Student: The target is the 2Fe-2S ferredoxin-type domain of the anthranilate 1,2-dioxygenase electron transfer component from Acinetobacter baylyi.

Target sequence: HSVALNFADGKTFFIAVQEDELLLDAAVRQGINLPLDCREGVCGTCQGTCETGIYEQEYVDEDALSERDLAKRKMLACQTRVKSNAAFYFDHHS

Starting nanobody, numbered sequentially: QVQLVESGGGLVQAGGSLRLSCAVSGRTSSILFMGWFRQAPGKEREFVATINWIDGSTLYADSVKGRFTISRDTAKNMVFLQMNSLKIEDTALYYCAVELLIGRRDGRRYVLRAYWGQGTQVTVSS

This is the structural model for those sequences.
């Protein structure tokens, strides 16, 4: 899948993400630094927002993202598998 | 077991209208989003529209804004796509998608899963 990563500084990067690949791992192997800490779905540091597309979340602790956050399309990049072409926004500078 | 069934596709002349339907059946948890995607021959599947199941907000691809309307029936677990002013370039296989929130037994951990329908063909002729 083709995935756009949009950042707070206005930059956009397009990366290729395989269907069974985690978004964070795909970004790292293609040289894009996303915010991260635990990689386990508990800290919320890799948080972004989906702008378009269909995705899955493997494991999200409610202290990292609440049900309300997930309903607003917030996601953890370390737990994300994309299921379509997609675009995500990260409130960080690239 | 979650299944999505699209219907409403067909052949229509340019400028015409179609209404697509998609029903979610099987063991459903909480629906968060539903949407429509389309794939023309030789092209990648592209986003058409999504609807937030909770608040009803919608998002459309620029190519369909003003012509297509997504709506939902929460009682029947159905999503619809009203397609007006159809163009030849709207010809594609249209897929329904759903995102379900699955809670764990303790209610403190979440899994989000996605499911796709098999698609319904829309063909627009001149």

Tutor: Every structure, and every gain, loss or tie in binding, is a computational estimate rather than a measurement.

Student: Does changing the binder's G to S at position 107 and Y to F at position 110 improve the fit to the target?

Tutor: No, predicted binding is about the same, so the baseline stays. Both sit in CDR3, where position 107 hardly reaches the target. F110 keeps the backbone hydrogen bond to target V60 and still lies against E62, E67 and L70, suggesting that the tyrosine hydroxyl is dispensable.

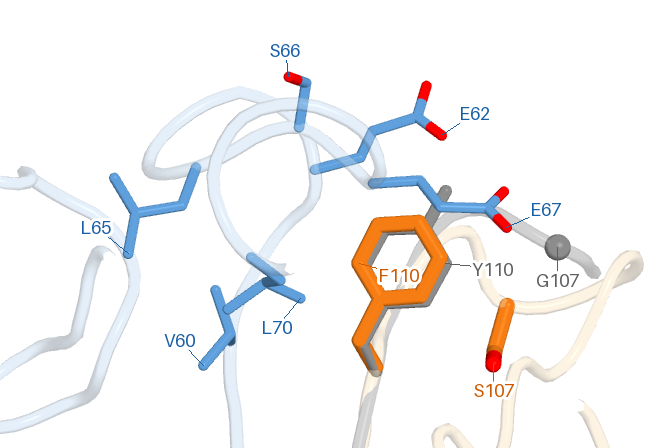
Y to F at position 110 and G to S at position 107 near target V60, E62 and E67, with old side chains gray, new ones orange and target residues blue. Each close-up shows one of several predicted models, with close polar atoms joined by dashes; only those that persist from model to model count as bonds in the text.

Student: Is the mutant with N to L at position 52 and L to I at position 112 going to bind worse?

Tutor: No, it is predicted to bind better, and becomes the baseline. In CDR2, position 52 trades a hydrogen bond to target A71's backbone for packing against R73. In CDR3, I112 keeps the backbone pairing with target Q57, leaves Y55 and meets E56 and L70. Binder D55 also gains a salt bridge to target K72. Better nonpolar fit is plausible, but either change could be responsible.

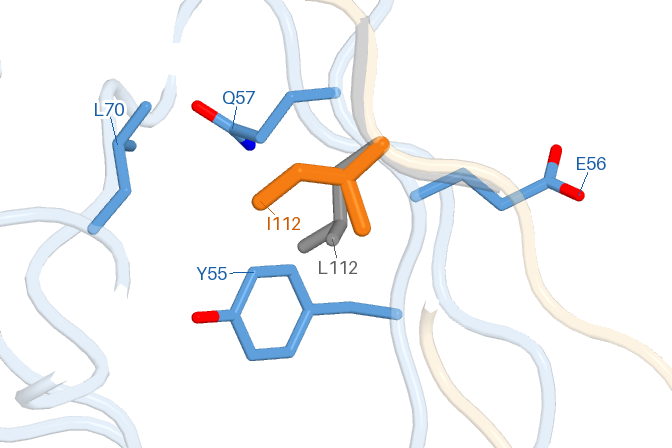
L to I at position 112 beside target Y55, E56, Q57 and L70.

Student: Categorise Y to W at position 110 with A to P at position 114: affinity-enhancing, reducing or neutral.

Tutor: Strongly affinity-reducing, as modelled. W110 keeps tyrosine's contacts. In CDR3, P114 touches more of the target than alanine does, but loses the backbone hydrogen bond to target E56. Proline lacks an amide hydrogen, making it the likelier culprit, though tryptophan isn't cleared.

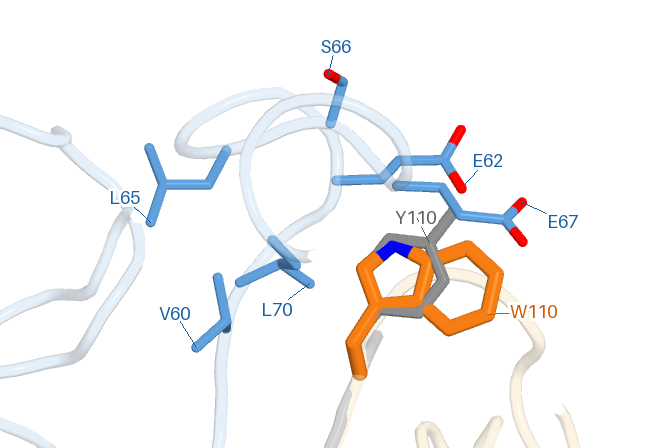
Y to W at position 110 beside target V60, E62, E67 and L70.

Student: How's binding affected by S to Y at position 30, Y to F at position 110, I to N at position 112 and R to W at position 113?

Tutor: Very negatively, in the prediction. Position 30 in CDR1 stays peripheral, and F110 preserves the existing contacts. N112 adds hydrogen bonds but stops packing against target E56 and L70, while W113 forfeits salt bridges to target E56 and E58. Either loss could matter.

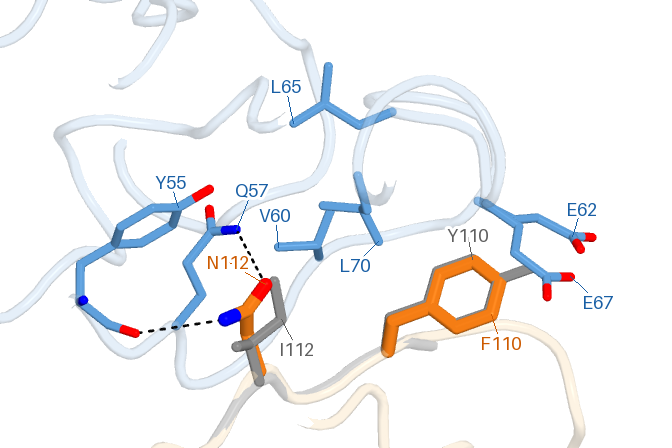
Y to F at position 110 and I to N at position 112 near target Y55, Q57, V60 and L70.

Student: Would the mutant with L to I at position 59 and L to N at position 101 bind less well than the baseline?

Tutor: Yes, less well, by the estimate. Position 59 in CDR2 only grazes target E51 and T52 either way. In CDR3, N101 loses leucine's packing against target E67, perhaps because a polar amide suits that glutamate's carbon stem less.

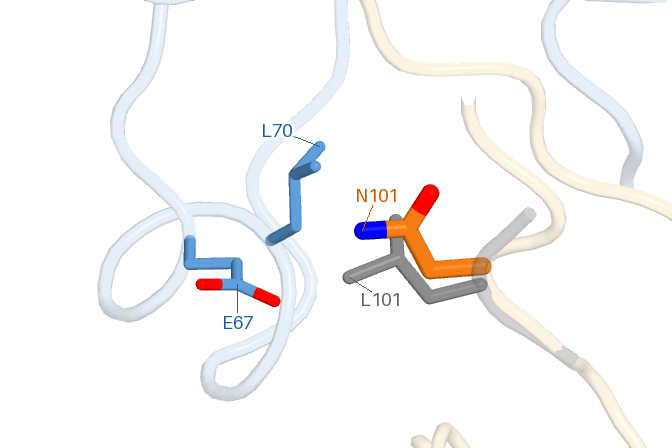
L to N at position 101 near target E67 and L70.

Student: I'd welcome your opinion on whether L to F at position 52 with I to T at position 112 pushes affinity up or down.

Tutor: Far down, as computed. F52 still rests against target R73, but the smaller T112 loses isoleucine's packing while remaining hydrogen-bonded to target Q57. Binder E99 also loses its hold on target Y55 and R73, so the damage may extend beyond the changed positions.

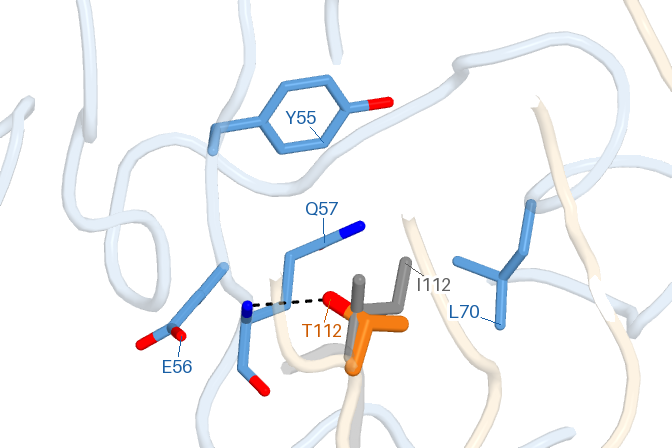
I to T at position 112 beside target E56, Q57 and L70.

Student: Does the fit improve with L to V at position 59, E to Q at position 99, R to L at position 113 and A to L at position 114?

Tutor: No, predicted binding worsens greatly. In CDR3, Q99 keeps the hydrogen bond to target Y55 but loses the salt bridge to R73, and L113 loses those to target E56 and E58. V59 makes no lasting contact, while L114 adds packing against target I54 and K83. The missing charge pairs are a likely explanation.

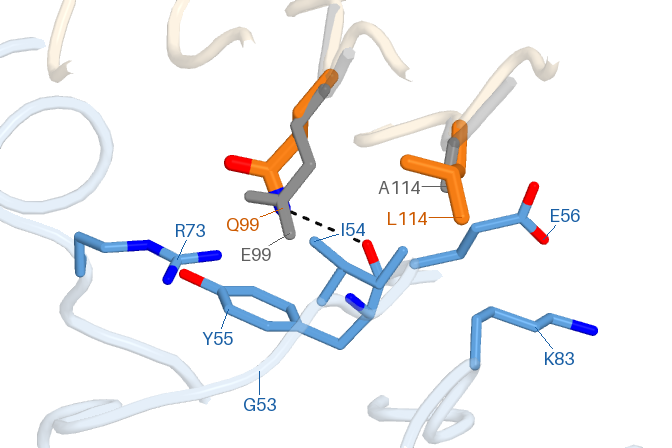
A to L at position 114 and E to Q at position 99 near target Y55, E56, R73 and K83.

Student: Is the mutant with Y to R at position 110 and V to S at position 111 going to bind worse?

Tutor: No, about equally in the prediction, so neither change is kept here. R110 gains hydrogen bonds to the target backbone at V60, D61 and L65 but gives up packing against E67 and L70, and binder R113 loses its bridge to target E58. These effects may cancel. Position 111 stays marginal.

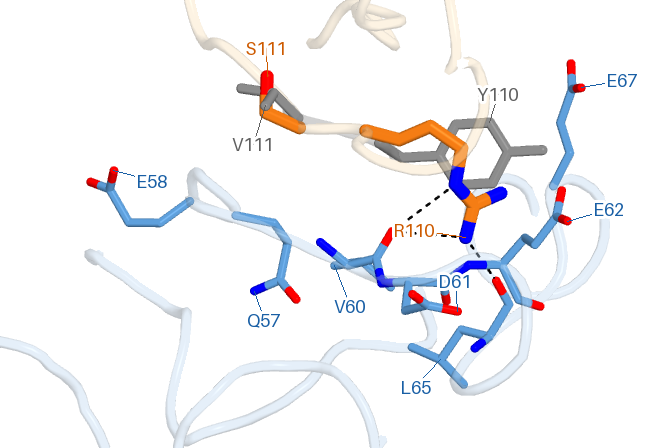
Y to R at position 110 and V to S at position 111 near target E58, V60, D61 and L65.

Student: How would you categorise F to L at position 33, G to R at position 103, Y to R at position 110 and V to S at position 111?

Tutor: Affinity-enhancing, as modelled, and all four enter the baseline. In CDR1, L33 keeps contact with target R73 but leaves target I54. In CDR3, R103 forms a salt bridge to target E67 where glycine has no stable contact, and R110 now bridges to E67 too. Positive charge plausibly suits this acidic patch. Since the changes at 110 and 111 are neutral as a pair, the gain seems to need at least one of the others.

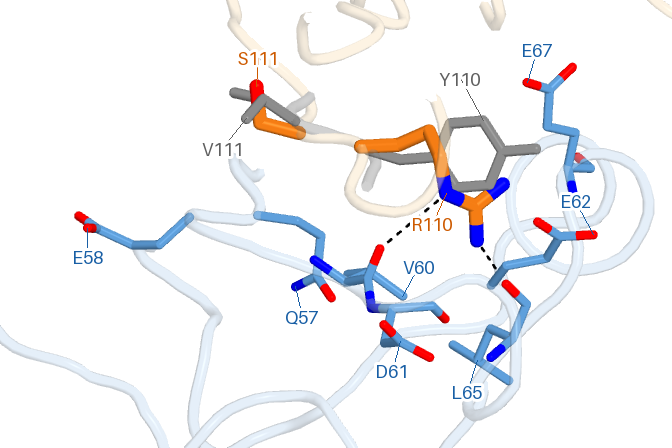
Y to R at position 110 and V to S at position 111 near target V60, E62 and E67.

Student: How's binding affected by L to Y at position 59, R to K at position 110, I to N at position 112 and A to E at position 114?

Tutor: It is expected to suffer badly. Binder Y59 loses packing against target T52, K110 lacks arginine's extra bonds to the target backbone, and N112 leaves target L70. E114 loses the backbone bond to target E56 and puts a like charge beside it. The blame can't be apportioned.

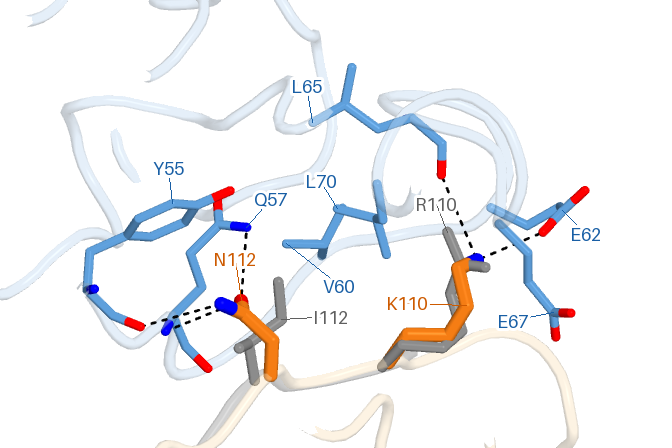
R to K at position 110 and I to N at position 112 near target Q57, E62 and L70.

Student: Would the mutant with G to W at position 107 and R to P at position 110 bind less well than the baseline?

Tutor: Yes, much less well, as computed. W107 finds no lasting partner. P110 retains a backbone bond to target V60 and contact with L70, but loses arginine's other hydrogen bonds and all contact with target E62 and E67. Replacing glycine or adding proline might also strain the loop.

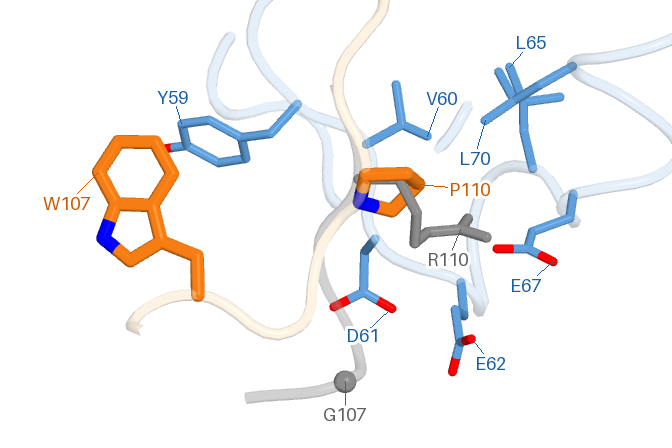
R to P at position 110 and G to W at position 107 near target V60, E62 and E67.

Student: Does affinity go up or down with L to N at position 33, A to P at position 97, R to Y at position 109 and I to Y at position 112?

Tutor: Sharply down, in the prediction. The first three keep their respective target partners, R73, I54 and Y59. Y112 hydrogen-bonds to target Y55 but loses E56 and L70, and binder E99 stops packing against Y55. The ring may fit poorly, though the other changes could carry costs that contacts don't reveal.

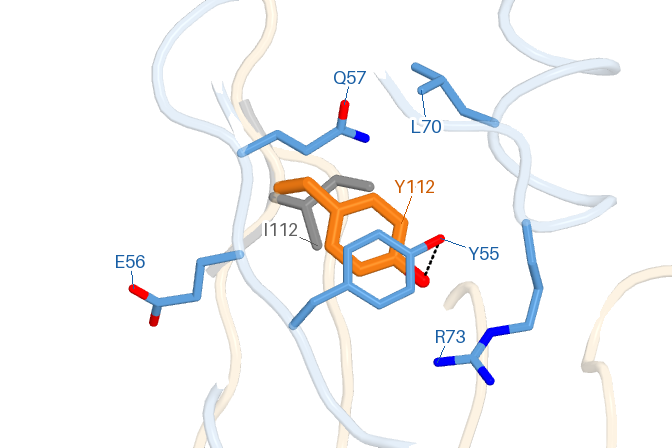
I to Y at position 112 near target Y55, E56, Q57 and L70.

Student: Does R to K at position 104 with R to L at position 110 improve complementarity?

Tutor: No, modelled binding is essentially unchanged, and the baseline stands. In CDR3, K104 loses packing against target Y59. L110 gives up arginine's side-chain bonds but keeps the backbone pairing with target V60 and lies against E62, E67 and L70. Binder R103 gains a bridge to target E62. Packing at 110 can apparently stand in for polar contacts.

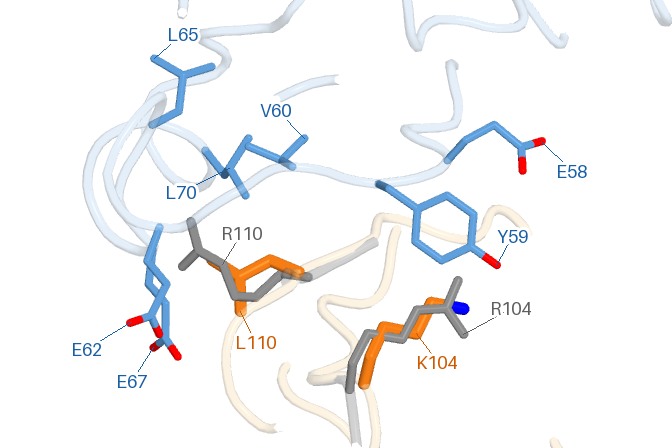
R to L at position 110 and R to K at position 104 near target Y59, E62, E67 and L70.

Student: Is binding going to be worse with A to T at position 97, R to D at position 103, R to Q at position 108 and I to Y at position 112?

Tutor: Yes, far worse, by the estimate. T97 still touches target I54, but D103 loses the salt bridge to target E67, and Q108 those to target D61 and D63. Y112 again misses target L70. Removing positive charge opposite so many acids probably hurts, though that effect isn't isolated.

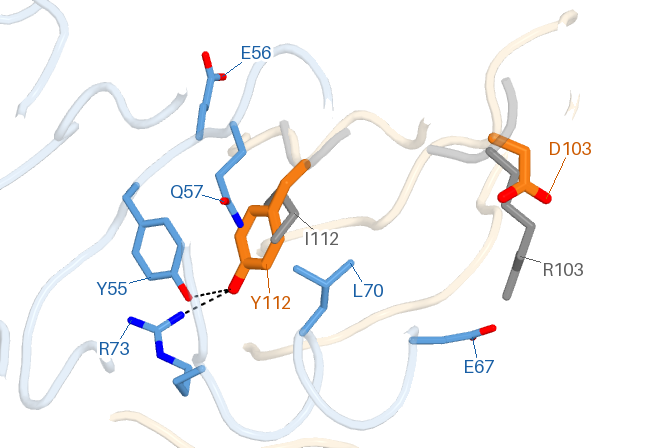
I to Y at position 112 and R to D at position 103 near target Y55, E67, L70 and R73.

Student: Categorise I to D at position 54, R to Y at position 103, R to K at position 104 and I to H at position 112.

Tutor: Affinity-reducing, as predicted. In CDR2, binder D54 swaps packing against target K72 for a salt bridge. Y103 replaces the bridge to target E67 with a hydrogen bond and packing, K104 leaves target Y59, and H112 gains hydrogen bonds but loses target L70. The new polar contacts seem not to cover the losses.

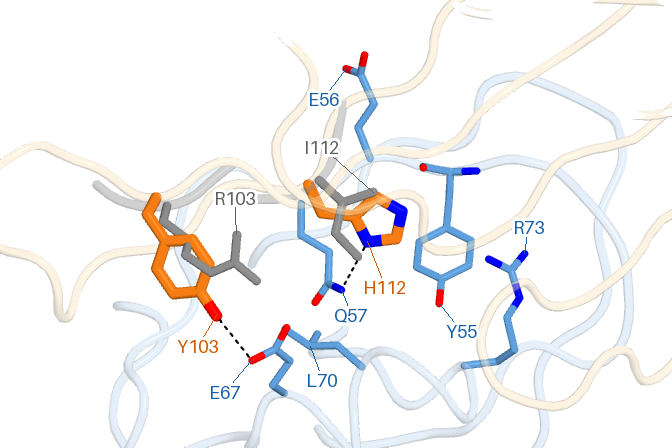
I to H at position 112 and R to Y at position 103 near target Y55, Q57, E67 and L70.

Student: How's binding affected by E to F at position 99 and R to V at position 109?

Tutor: Very negatively, as modelled. F99 still touches target Y55, but cannot hydrogen-bond to its backbone or form the bridge to target R73, which is probably costly. V109 keeps contact with target Y59, although its lost charge could also count.

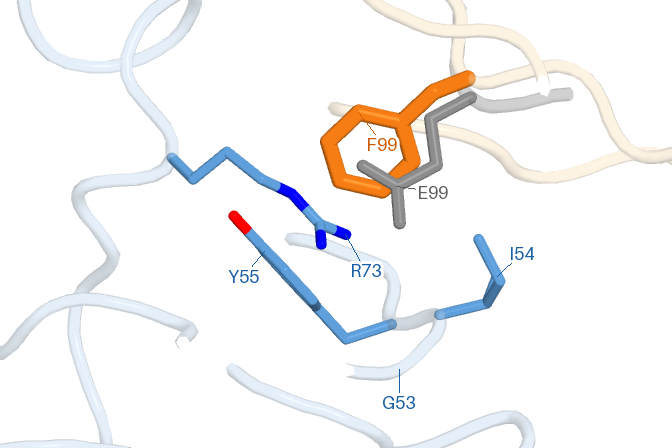
E to F at position 99 near target I54, Y55 and R73.

Student: Would the mutant with I to L at position 54, R to L at position 104, R to E at position 109 and R to G at position 113 bind less well?

Tutor: Yes, it is predicted to bind far less well. In the baseline these positions meet target A71, K72, Y59 and E56, but the mutant cannot be placed reliably, so its contacts are unknown. Losing three arginines and adding an acid may weaken attraction to this acidic surface.

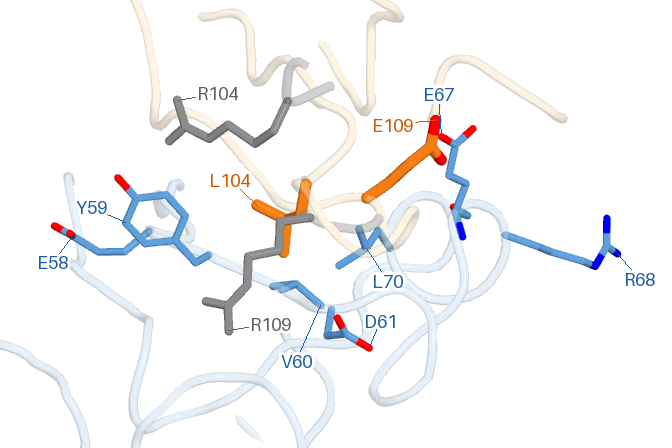
R to E at position 109 and R to L at position 104, overlaid on the baseline's pose near target E58, Y59 and D61.

Student: Which design is best overall?

Tutor: The one carrying L33, L52, R103, R110, S111 and I112. It is predicted to bind far better than the start, with a confidently modelled interface.

Final sequence: QVQLVESGGGLVQAGGSLRLSCAVSGRTSSILLMGWFRQAPGKEREFVATILWIDGSTLYADSVKGRFTISRDTAKNMVFLQMNSLKIEDTALYYCAVELLIRRRDGRRRSIRAYWGQGTQVTVSS

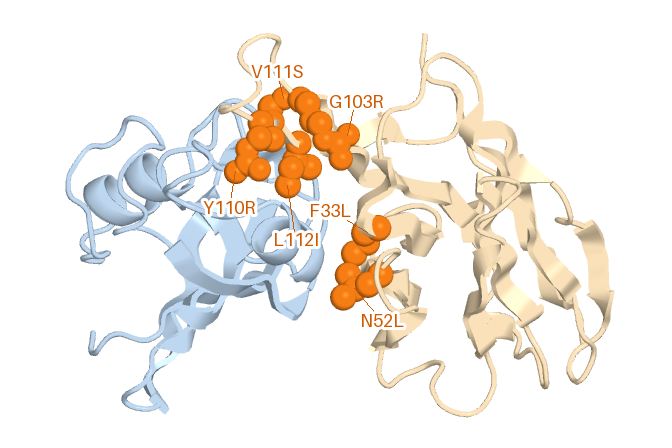
The final complex, with the target pale blue, the binder pale orange and side chains that differ from the start as orange spheres.

Student: What does this target want from a binder?

Tutor: The predictions favor a CDR3 whose backbone at 108, 110, 112 and 114 hydrogen-bonds to target E62, V60, Q57 and E56. They favor matched charges around it: arginines at 103, 108 and 113 facing the target's acids, E99 facing target R73, and D55 facing target K72.

For packing, they favor isoleucine at 112 reaching target L70, leucines at 33 and 52 against target R73, and leucine at 101 against target E67, while framework F37 and W116 cover target I54. Position 110 is more tolerant, with tyrosine, phenylalanine, arginine and leucine all appearing workable.

They disfavor mutants that strip positive charge from several CDR3 sites, remove the acid at 99, put polar or aromatic residues at 112, or place proline at 110 or 114 or an acid at 114. Every mutant combines changes, so these single-position preferences remain inferences.